Antibody design against a bacterial nuclear transport factor 2 family protein

The target is a bacterial protein of the nuclear transport factor 2 family. Its site spans helices, strands and loops, and mixes aromatic and aliphatic side chains with charged ones.

Target sequence: MPSHEEAIALFARRRDAWLGEDVDAYLALWAEDMTFQSPVHESPLRGRAAFGELVRRSFAFSRPVAFEFTHIAVHGATVLAEWKIAIERRDGGRRIEWWGMSVAEIHDGLIHTWREYWNPAVFTL

Starting antibody Fv: VH: EVQLVESGGGLVQPGGSLRLSCVASGLKIKNYFFSWVRQAPGKGLEWVSAIIDYRDDTYYSDSVKGRFTISRDSSMNTLYLQMDSLRVEDTAVYFCARIKFSDRVNPYGGPPTLAYWGQGTLVTVSS VL: QSVVTQPPSVSAAPGQKVTISCSGGSFSSGGYGFSWYQQLPGTAPKLLIYDDDKRPSGIPDRFSGSKSGTSATLDITGLQTGDEADYYCGTSDDSTFSTVFGGGTKLTVL

Co-folded model of the target and the binder:
Amino acid sequence: MPSHEEAIALFARRRDAWLGEDVDAYLALWAEDMTFQSPVHESPLRGRAAFGELVRRSFAFSRPVAFEFTHIAVHGATVLAEWKIAIERRDGGRRIEWWGMSVAEIHDGLIHTWREYWNPAVFTL
Amino acid sequence: EVQLVESGGGLVQPGGSLRLSCVASGLKIKNYFFSWVRQAPGKGLEWVSAIIDYRDDTYYSDSVKGRFTISRDSSMNTLYLQMDSLRVEDTAVYFCARIKFSDRVNPYGGPPTLAYWGQGTLVTVSS
Amino acid sequence: QSVVTQPPSVSAAPGQKVTISCSGGSFSSGGYGFSWYQQLPGTAPKLLIYDDDKRPSGIPDRFSGSKSGTSATLDITGLQTGDEADYYCGTSDDSTFSTVFGGGTKLTVL
Repeated sequence: MPSHEEAIALFARRRDAWLGEDVDAYLALWAEDMTFQSPVHESPLRGRAAFGELVRRSFAFSRPVAFEFTHIAVHGATVLAEWKIAIERRDGGRRIEWWGMSVAEIHDGLIHTWREYWNPAVFTL
Repeated sequence: EVQLVESGGGLVQPGGSLRLSCVASGLKIKNYFFSWVRQAPGKGLEWVSAIIDYRDDTYYSDSVKGRFTISRDSSMNTLYLQMDSLRVEDTAVYFCARIKFSDRVNPYGGPPTLAYWGQGTLVTVSS
Repeated sequence: QSVVTQPPSVSAAPGQKVTISCSGGSFSSGGYGFSWYQQLPGTAPKLLIYDDDKRPSGIPDRFSGSKSGTSATLDITGLQTGDEADYYCGTSDDSTFSTVFGGGTKLTVL
């Protein structure tokens, strides 16, 4: 079970890997059988291999600009996080910023599940 | 005016090789992403390959993986499709097309949309 | 593997409306969009609709698209004989930069 300090350190590594566009370091933070769900996924994306394809596609379309975990709370293996994030499209340079909340399950220093909640209308305006 | 012009098609025997070219004008290929799409005679459209040159990423359909190689030469403003170990089922008109980014941006990217198409080049694989 | 289904043909008289459907069996609806392509006889495909309902510059508003769940439709109003073509829908899943095309719909204007 993660301590609060271990969760902060894990998410700091996630931020740094994402901002650095380091796909290998980013994926190393996730369990092989992980799941990932967001408001734009009707069902969870399953497995680190499929998640890696999503991550590579994300970097192909967008440059990471900012990523901050603003609040982190730990209850057993469950970690709740509030965060702020920004990207810039590589074609045309449009900057998009948004905020969200996530529920994670963390075991043995790895993210096993990640569900995130944010307003998808940010991407339709 | 943006134009994509394919060339290099022709008649080839099974097991043979061809290299298709797609010459761009009115845009610089280094700034965009591209797909090859083929259409067998009397059949529908089939995606073949894409190049997302941000990290030298290339993608292939299962039907061509290991036999076809997509590449580009930015100095010639040209996209290539190297086709090796050709089979009769590879007979088709081959189009190059530019991938357009979705205006509905999501943080994970959107589906590829093919905005500009060349006129195609015919590849016939026959004994 | 996703399968995208279209009717093989549709027809209507000049001035009328047609609707061409497109459905996928296993698509996730989140984050995905449908596109539509017109292929006139002997020519390359042309993009008609992207992001479900958006028209590129130069496409008249008598072409419109919509999406409901894993299904999409292309509506063509005020049919003209020059609209006689094959129409393809396209989409993808989250895993590749591939486009999964429907089998195509032949529009005949009678």

Residues are numbered sequentially along each chain, not by an antibody scheme. Every structure and binding effect described here is a computational prediction, not a measurement. Each trial modifies the parent, the best design so far. The first parent is the starting Fv, which cannot be placed reliably on the target.

From what the model says, trial 1, heavy-chain G109R/light-chain S95N, likely diminishes binding. It puts a long, charged side chain in CDR-H3 and an amide in CDR-L3, but without a dependable pose, contacts cannot explain the decline.

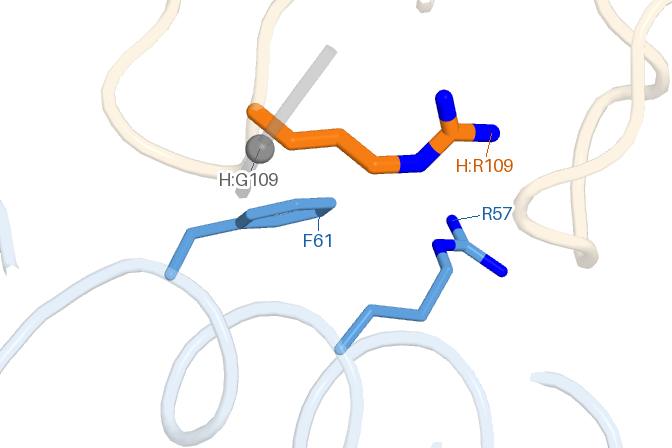
Heavy-chain G109R with target Arg57 and Phe61, showing the old side chain in gray, the new in orange and the target's residues in blue. Only one of the repeated predictions is pictured each time, with dashes for its possible hydrogen bonds; the text goes by what most predictions agree on, which may be fewer bonds.

In trial 2, the predicted interaction between the target and the heavy-chain V105I variant is essentially unaffected. This CDR-H3 side chain grows by one carbon and stays branched and hydrophobic. The pose remains uncertain, and the parent stays.

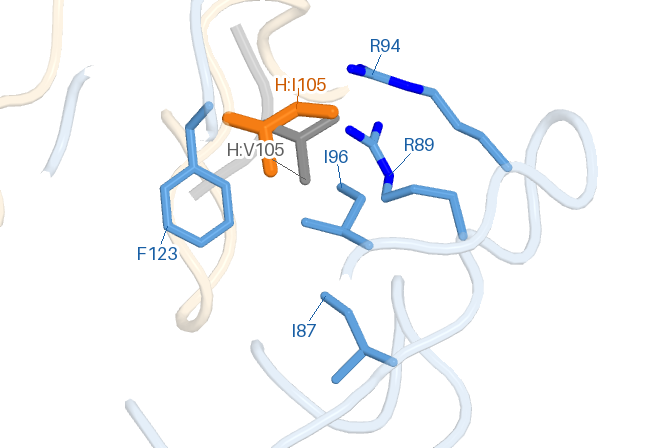
Heavy-chain V105I with target Ile87, Arg89, Arg94, Ile96 and Phe123.

Swapping in heavy-chain Y54L/light-chain F97E in trial 3 is expected to leave the antibody a weaker binder. CDR-H2 and CDR-L3 each lose an aromatic ring, though no trustworthy pose shows whether either loss matters.

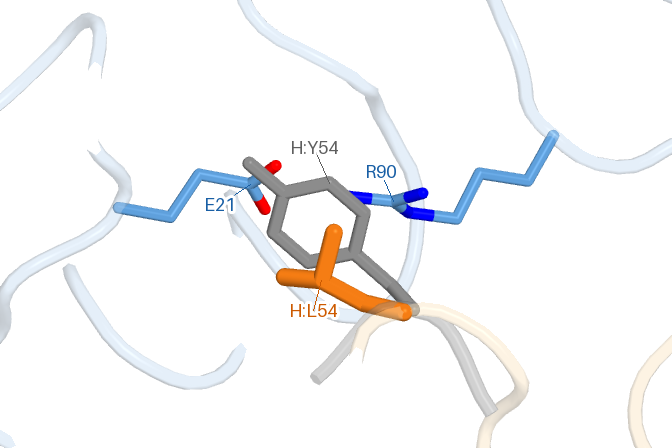
Heavy-chain Y54L with target Glu21 and Arg90, the old binder laid onto the new pose.

What heavy-chain Y54A/V105I/Y108R does in trial 4 is reduce predicted binding. Alongside the conservative isoleucine change, two tyrosines give way to a methyl group and a positive charge. The lost rings are plausible causes, but the placement is still unresolved.

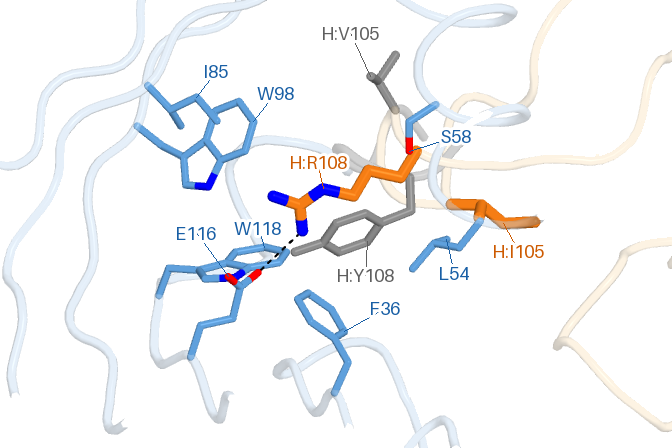
Heavy-chain V105I/Y108R with target Phe36, Leu54, Ser58, Ile85, Trp98, Glu116 and Trp118.

According to the model, trial 5, heavy-chain Y54K/G109A, likely has little effect on binding. A flexible cation replaces the CDR-H2 ring and CDR-H3 gains a methyl group. There are no reliable contacts to interpret, and the starting Fv remains the parent.

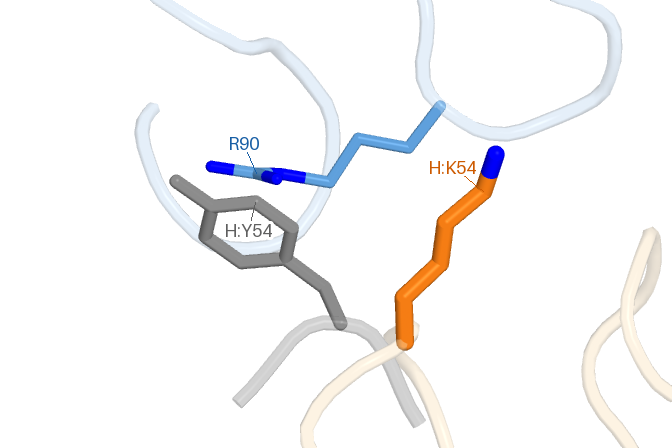
Heavy-chain Y54K with target Arg90, the old binder laid onto the new pose.

In trial 6, the predicted interaction between the target and the heavy-chain F33W/F101L plus light-chain G31F variant benefits. A credible pose emerges. Heavy-chain Trp33 in CDR-H1 rests on target Ala60 and Phe61, heavy-chain Leu101 in CDR-H3 also meets that phenylalanine, and light-chain Phe31 in CDR-L1 grazes target Val40. Nonpolar side chains plausibly suit these patches, though no single change can take the credit. This becomes the parent.

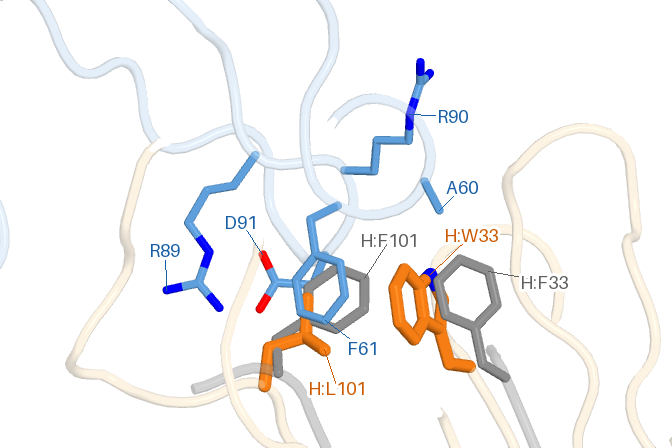
Heavy-chain F33W/F101L with target Ala60, Phe61, Arg89, Arg90 and Asp91.

Swapping in heavy-chain P111L in trial 7 is predicted to make a far stronger binder. Neither residue touches the target consistently. Elsewhere in CDR-H3, however, heavy-chain Arg104 gains a backbone hydrogen bond to target Arg89, and heavy-chain Val105 settles against target Ile87 and Arg94. Proline restricts the backbone, so replacing it may let the loop fit better. The change is carried forward.

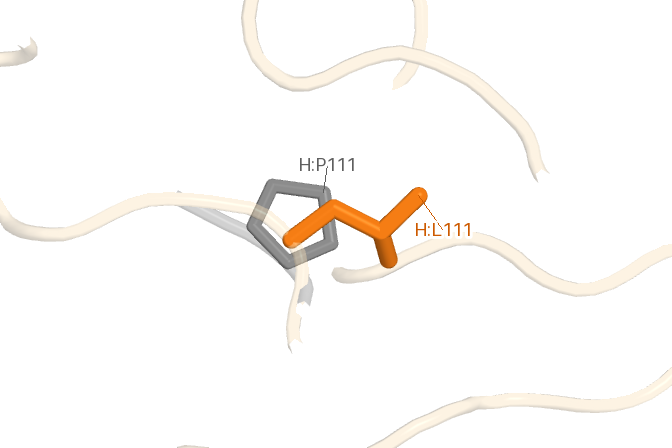
Heavy-chain P111L, with no target residue close enough to draw.

What heavy-chain Y54F/R104S does in trial 8 is sharply reduce predicted binding. Heavy-chain Tyr54 hydrogen-bonds to target Glu21 and lies against target Phe59, Ala60 and Arg90, whereas phenylalanine, lacking the hydroxyl, only brushes the arginine. Heavy-chain Ser104 loses the backbone bond to target Arg89, and heavy-chain Val105 and Pro107 lose contacts too. Both loops seem to loosen, so either change could be responsible.

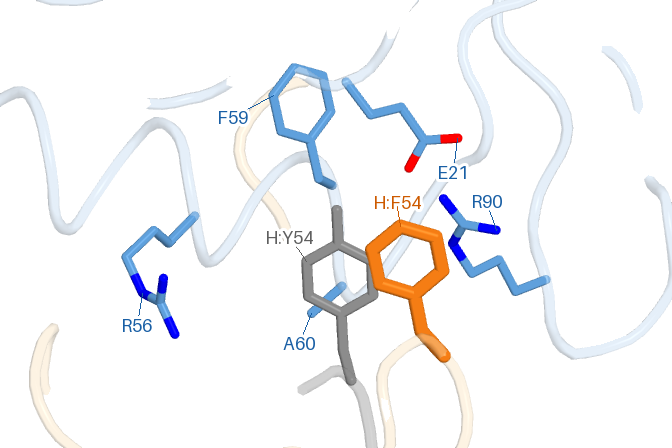
Heavy-chain Y54F with target Glu21, Arg56, Phe59, Ala60 and Arg90.

From what the model says, trial 9, heavy-chain S102G/Y108R, likely diminishes binding greatly. Glycine keeps serine's backbone bond to target Arg89. Heavy-chain Tyr108 nestles among target Phe36, Val40, His41, Leu54 and Trp118, hydrogen-bonding to target Ser38 and Glu116. Arginine retains only the leucine contact and adds a backbone bond to target Arg57. This largely nonpolar pocket probably prefers a ring with a polar tip.

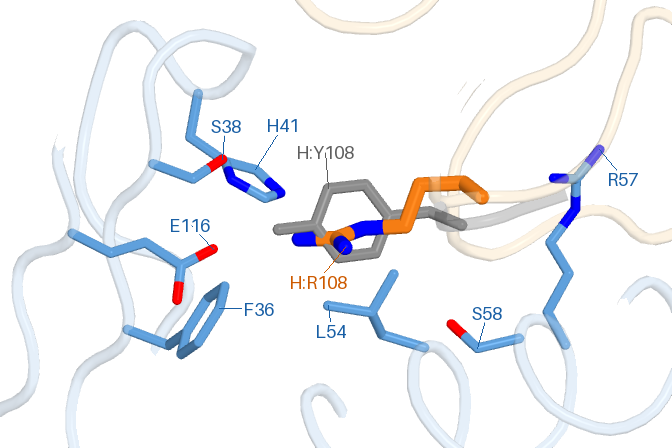
Heavy-chain Y108R with target Phe36, Ser38, His41, Leu54, Arg57, Ser58 and Glu116.

In trial 10, the modelled interaction between the target and the light-chain F31M/D94T variant suffers. Light-chain Phe31 leans on target Val40 and Phe123 in the parent, while the more flexible methionine finds no lasting contact. Light-chain Asp94 sits against target His41, but threonine only skims target Arg57 and Phe61. The pose shifts, suggesting that these light-chain contacts help orient the antibody.

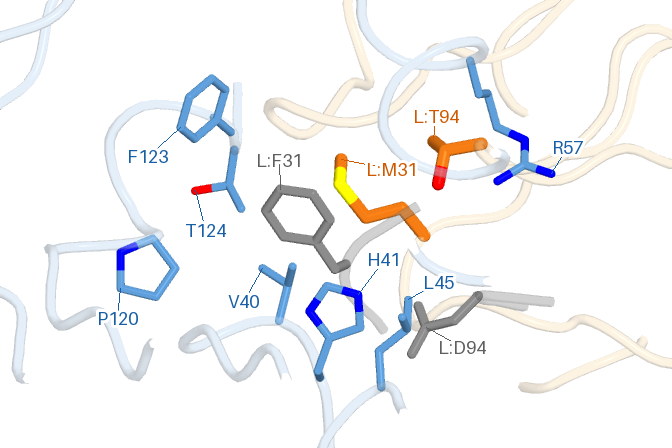
Light-chain F31M/D94T with target Val40, His41, Leu45, Arg57, Pro120, Phe123 and Thr124.

Swapping in heavy-chain D103N/G110R in trial 11 is expected to leave a much weaker binder. In the parent, heavy-chain Asp103 makes a backbone bond to target Arg94, and heavy-chain Gly110 just reaches target Phe61. The variant can no longer be placed reliably. Arginine may crowd the space around the glycine, although the lost negative charge could also matter.

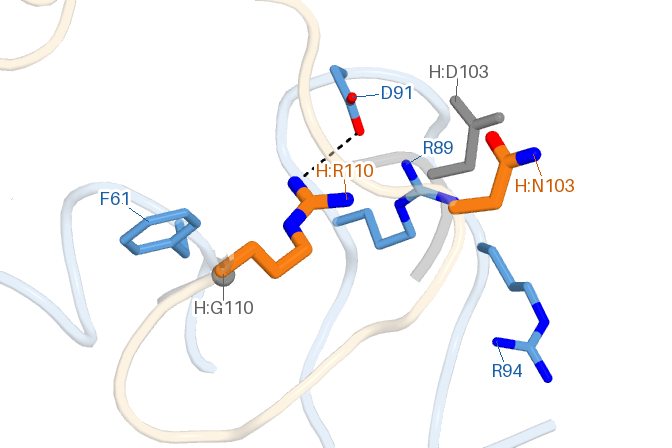
Heavy-chain D103N/G110R with target Phe61, Arg89, Asp91 and Arg94.

What heavy-chain D57Y/L101P plus light-chain F97I does in trial 12 is lower predicted binding. The tyrosine gains packing against target Arg56, while the proline keeps leucine's contact with target Phe61 but drops target Asp91. Light-chain Phe97 covers target Arg57 and Phe61, whereas isoleucine only grazes the arginine. Heavy-chain Tyr54 also loses contacts, so the decline has several possible sources.

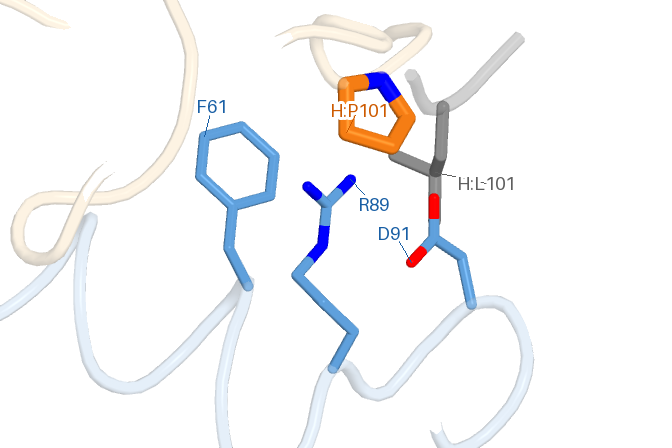
Heavy-chain L101P with target Phe61, Arg89 and Asp91.

By the model's account, trial 13, heavy-chain Y108A/G110S plus light-chain F27L, likely diminishes binding severely. Alanine cannot fill the tyrosine's pocket, serine adds bulk near target Phe61, and leucine replaces a ring lying on target Val40 and Glu42. No dependable pose remains. The emptied pocket is a likely cause, though it is not tested alone.

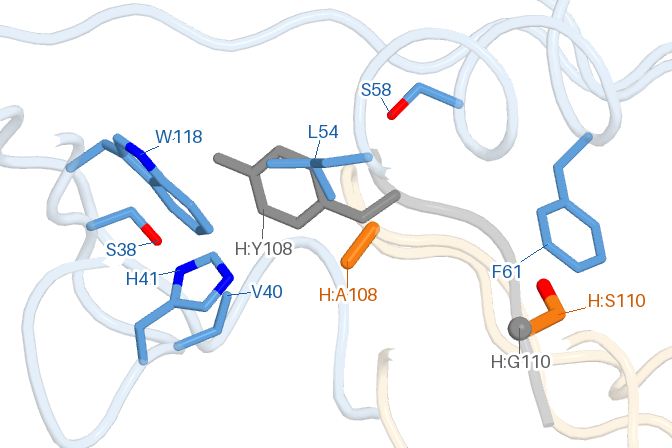
Heavy-chain Y108A/G110S with target Ser38, Val40, His41, Leu54, Ser58, Phe61 and Trp118.

In trial 14, the computed interaction between the target and the heavy-chain D103Y/light-chain T96Y variant suffers. Heavy-chain Tyr103 keeps the backbone bond to target Arg94, adds one to target Arg89 and reaches target Leu125. Light-chain Tyr96 trades a backbone bond to target Arg57 for packing. However, the contacts gained in trial 7 disappear, which may outweigh the additions.

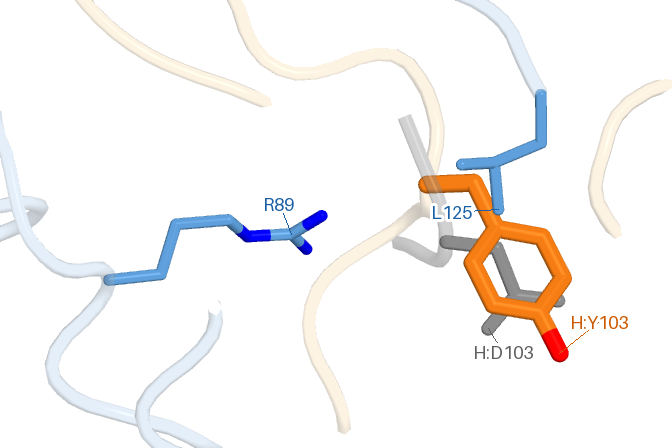
Heavy-chain D103Y with target Arg89 and Leu125, the old binder laid onto the new pose.

Swapping in heavy-chain D57Y alone in trial 15 is predicted to leave an about equally good binder. Tyrosine lies against target Arg56, which aspartate scarcely reaches, and heavy-chain Arg55 gains a salt bridge with target Glu21. Heavy-chain Tyr54, though, lets go of target Glu21, Phe59 and Ala60. Gains and losses appear to cancel, and the parent stays.

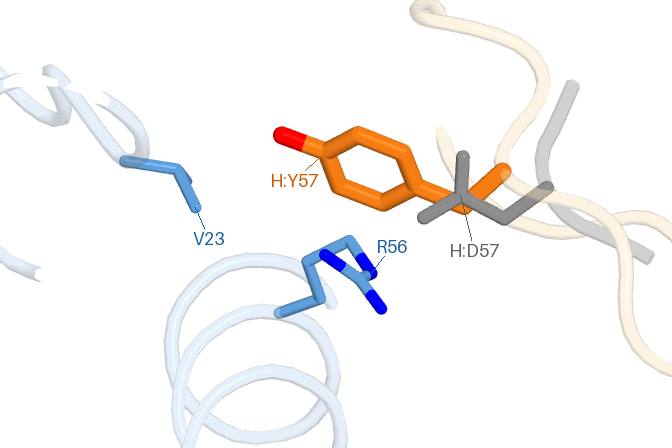
Heavy-chain D57Y with target Val23 and Arg56.

What heavy-chain I52T/D57Y does in trial 16 is greatly boost predicted binding. Tyrosine again meets target Arg56, and threonine sits against target Ala60, which the parent's isoleucine only brushes. Heavy-chain Tyr54 keeps its contacts and heavy-chain Tyr59 gains a hydrogen bond to the backbone of target Arg57, though light-chain Phe97 leaves target Phe61. Comparison with trial 15 credits I52T in this background, perhaps because the smaller side chain lets CDR-H2 seat its tyrosines together. Both changes are kept.

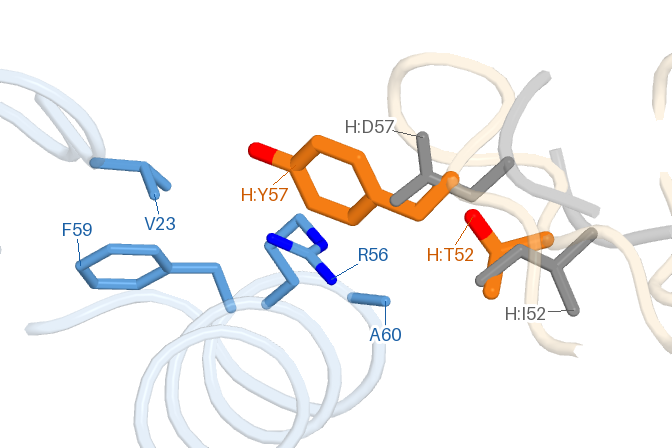
Heavy-chain I52T/D57Y with target Val23, Arg56, Phe59 and Ala60.

The best design overall comes from trial 16 and carries heavy-chain F33W/I52T/D57Y/F101L/P111L and light-chain G31F. It has a confidently modelled interface and is predicted to bind far better than the starting Fv.

Final sequence: VH: EVQLVESGGGLVQPGGSLRLSCVASGLKIKNYWFSWVRQAPGKGLEWVSAITDYRDYTYYSDSVKGRFTISRDSSMNTLYLQMDSLRVEDTAVYFCARIKLSDRVNPYGGLPTLAYWGQGTLVTVSS VL: QSVVTQPPSVSAAPGQKVTISCSGGSFSSGFYGFSWYQQLPGTAPKLLIYDDDKRPSGIPDRFSGSKSGTSATLDITGLQTGDEADYYCGTSDDSTFSTVFGGGTKLTVL

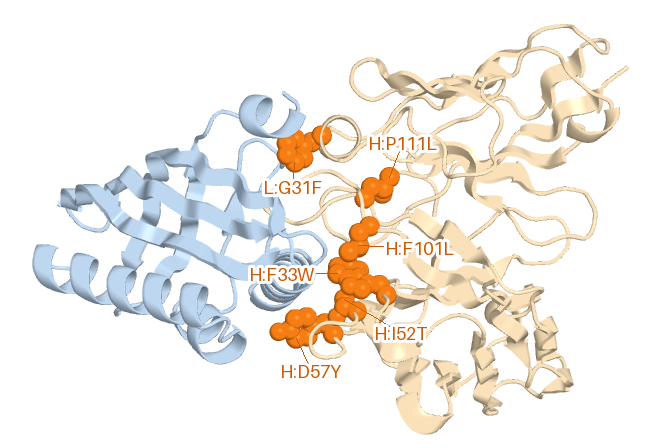
The final complex, with the target pale blue, the binder pale orange and side chains that differ from the start as orange spheres.

The predictions favor an interface centered on CDR-H3. Heavy-chain Tyr108 fills the pocket lined by target Phe36, Leu54 and Trp118 and hydrogen-bonds to target Glu116, while heavy-chain Pro107 rests on target Trp98, Trp118 and Phe123. The backbone of heavy-chain residues 102 to 104 bonds to target Arg89, and a branched hydrophobic side chain at heavy-chain 105 covers target Ile87 and Ile96. Leucine is preferred to proline at heavy-chain 111, apparently for the loop shape it allows.

Around this center, they favor nonpolar cover for target Ala60 and Phe61 from heavy-chain Trp33 and Leu101, and tyrosines at heavy-chain 54, 57 and 59 together with the small heavy-chain Thr52. Light-chain Phe27 and Phe31 supply rings around target Val40, and light-chain Thr96 and Phe97 hold target Arg57.

They disfavor designs that strip these aromatic rings, enlarge heavy-chain Gly110 or add bulk at the expense of existing CDR-H3 contacts. Those warnings all come from combined changes, so each is less certain for any single position.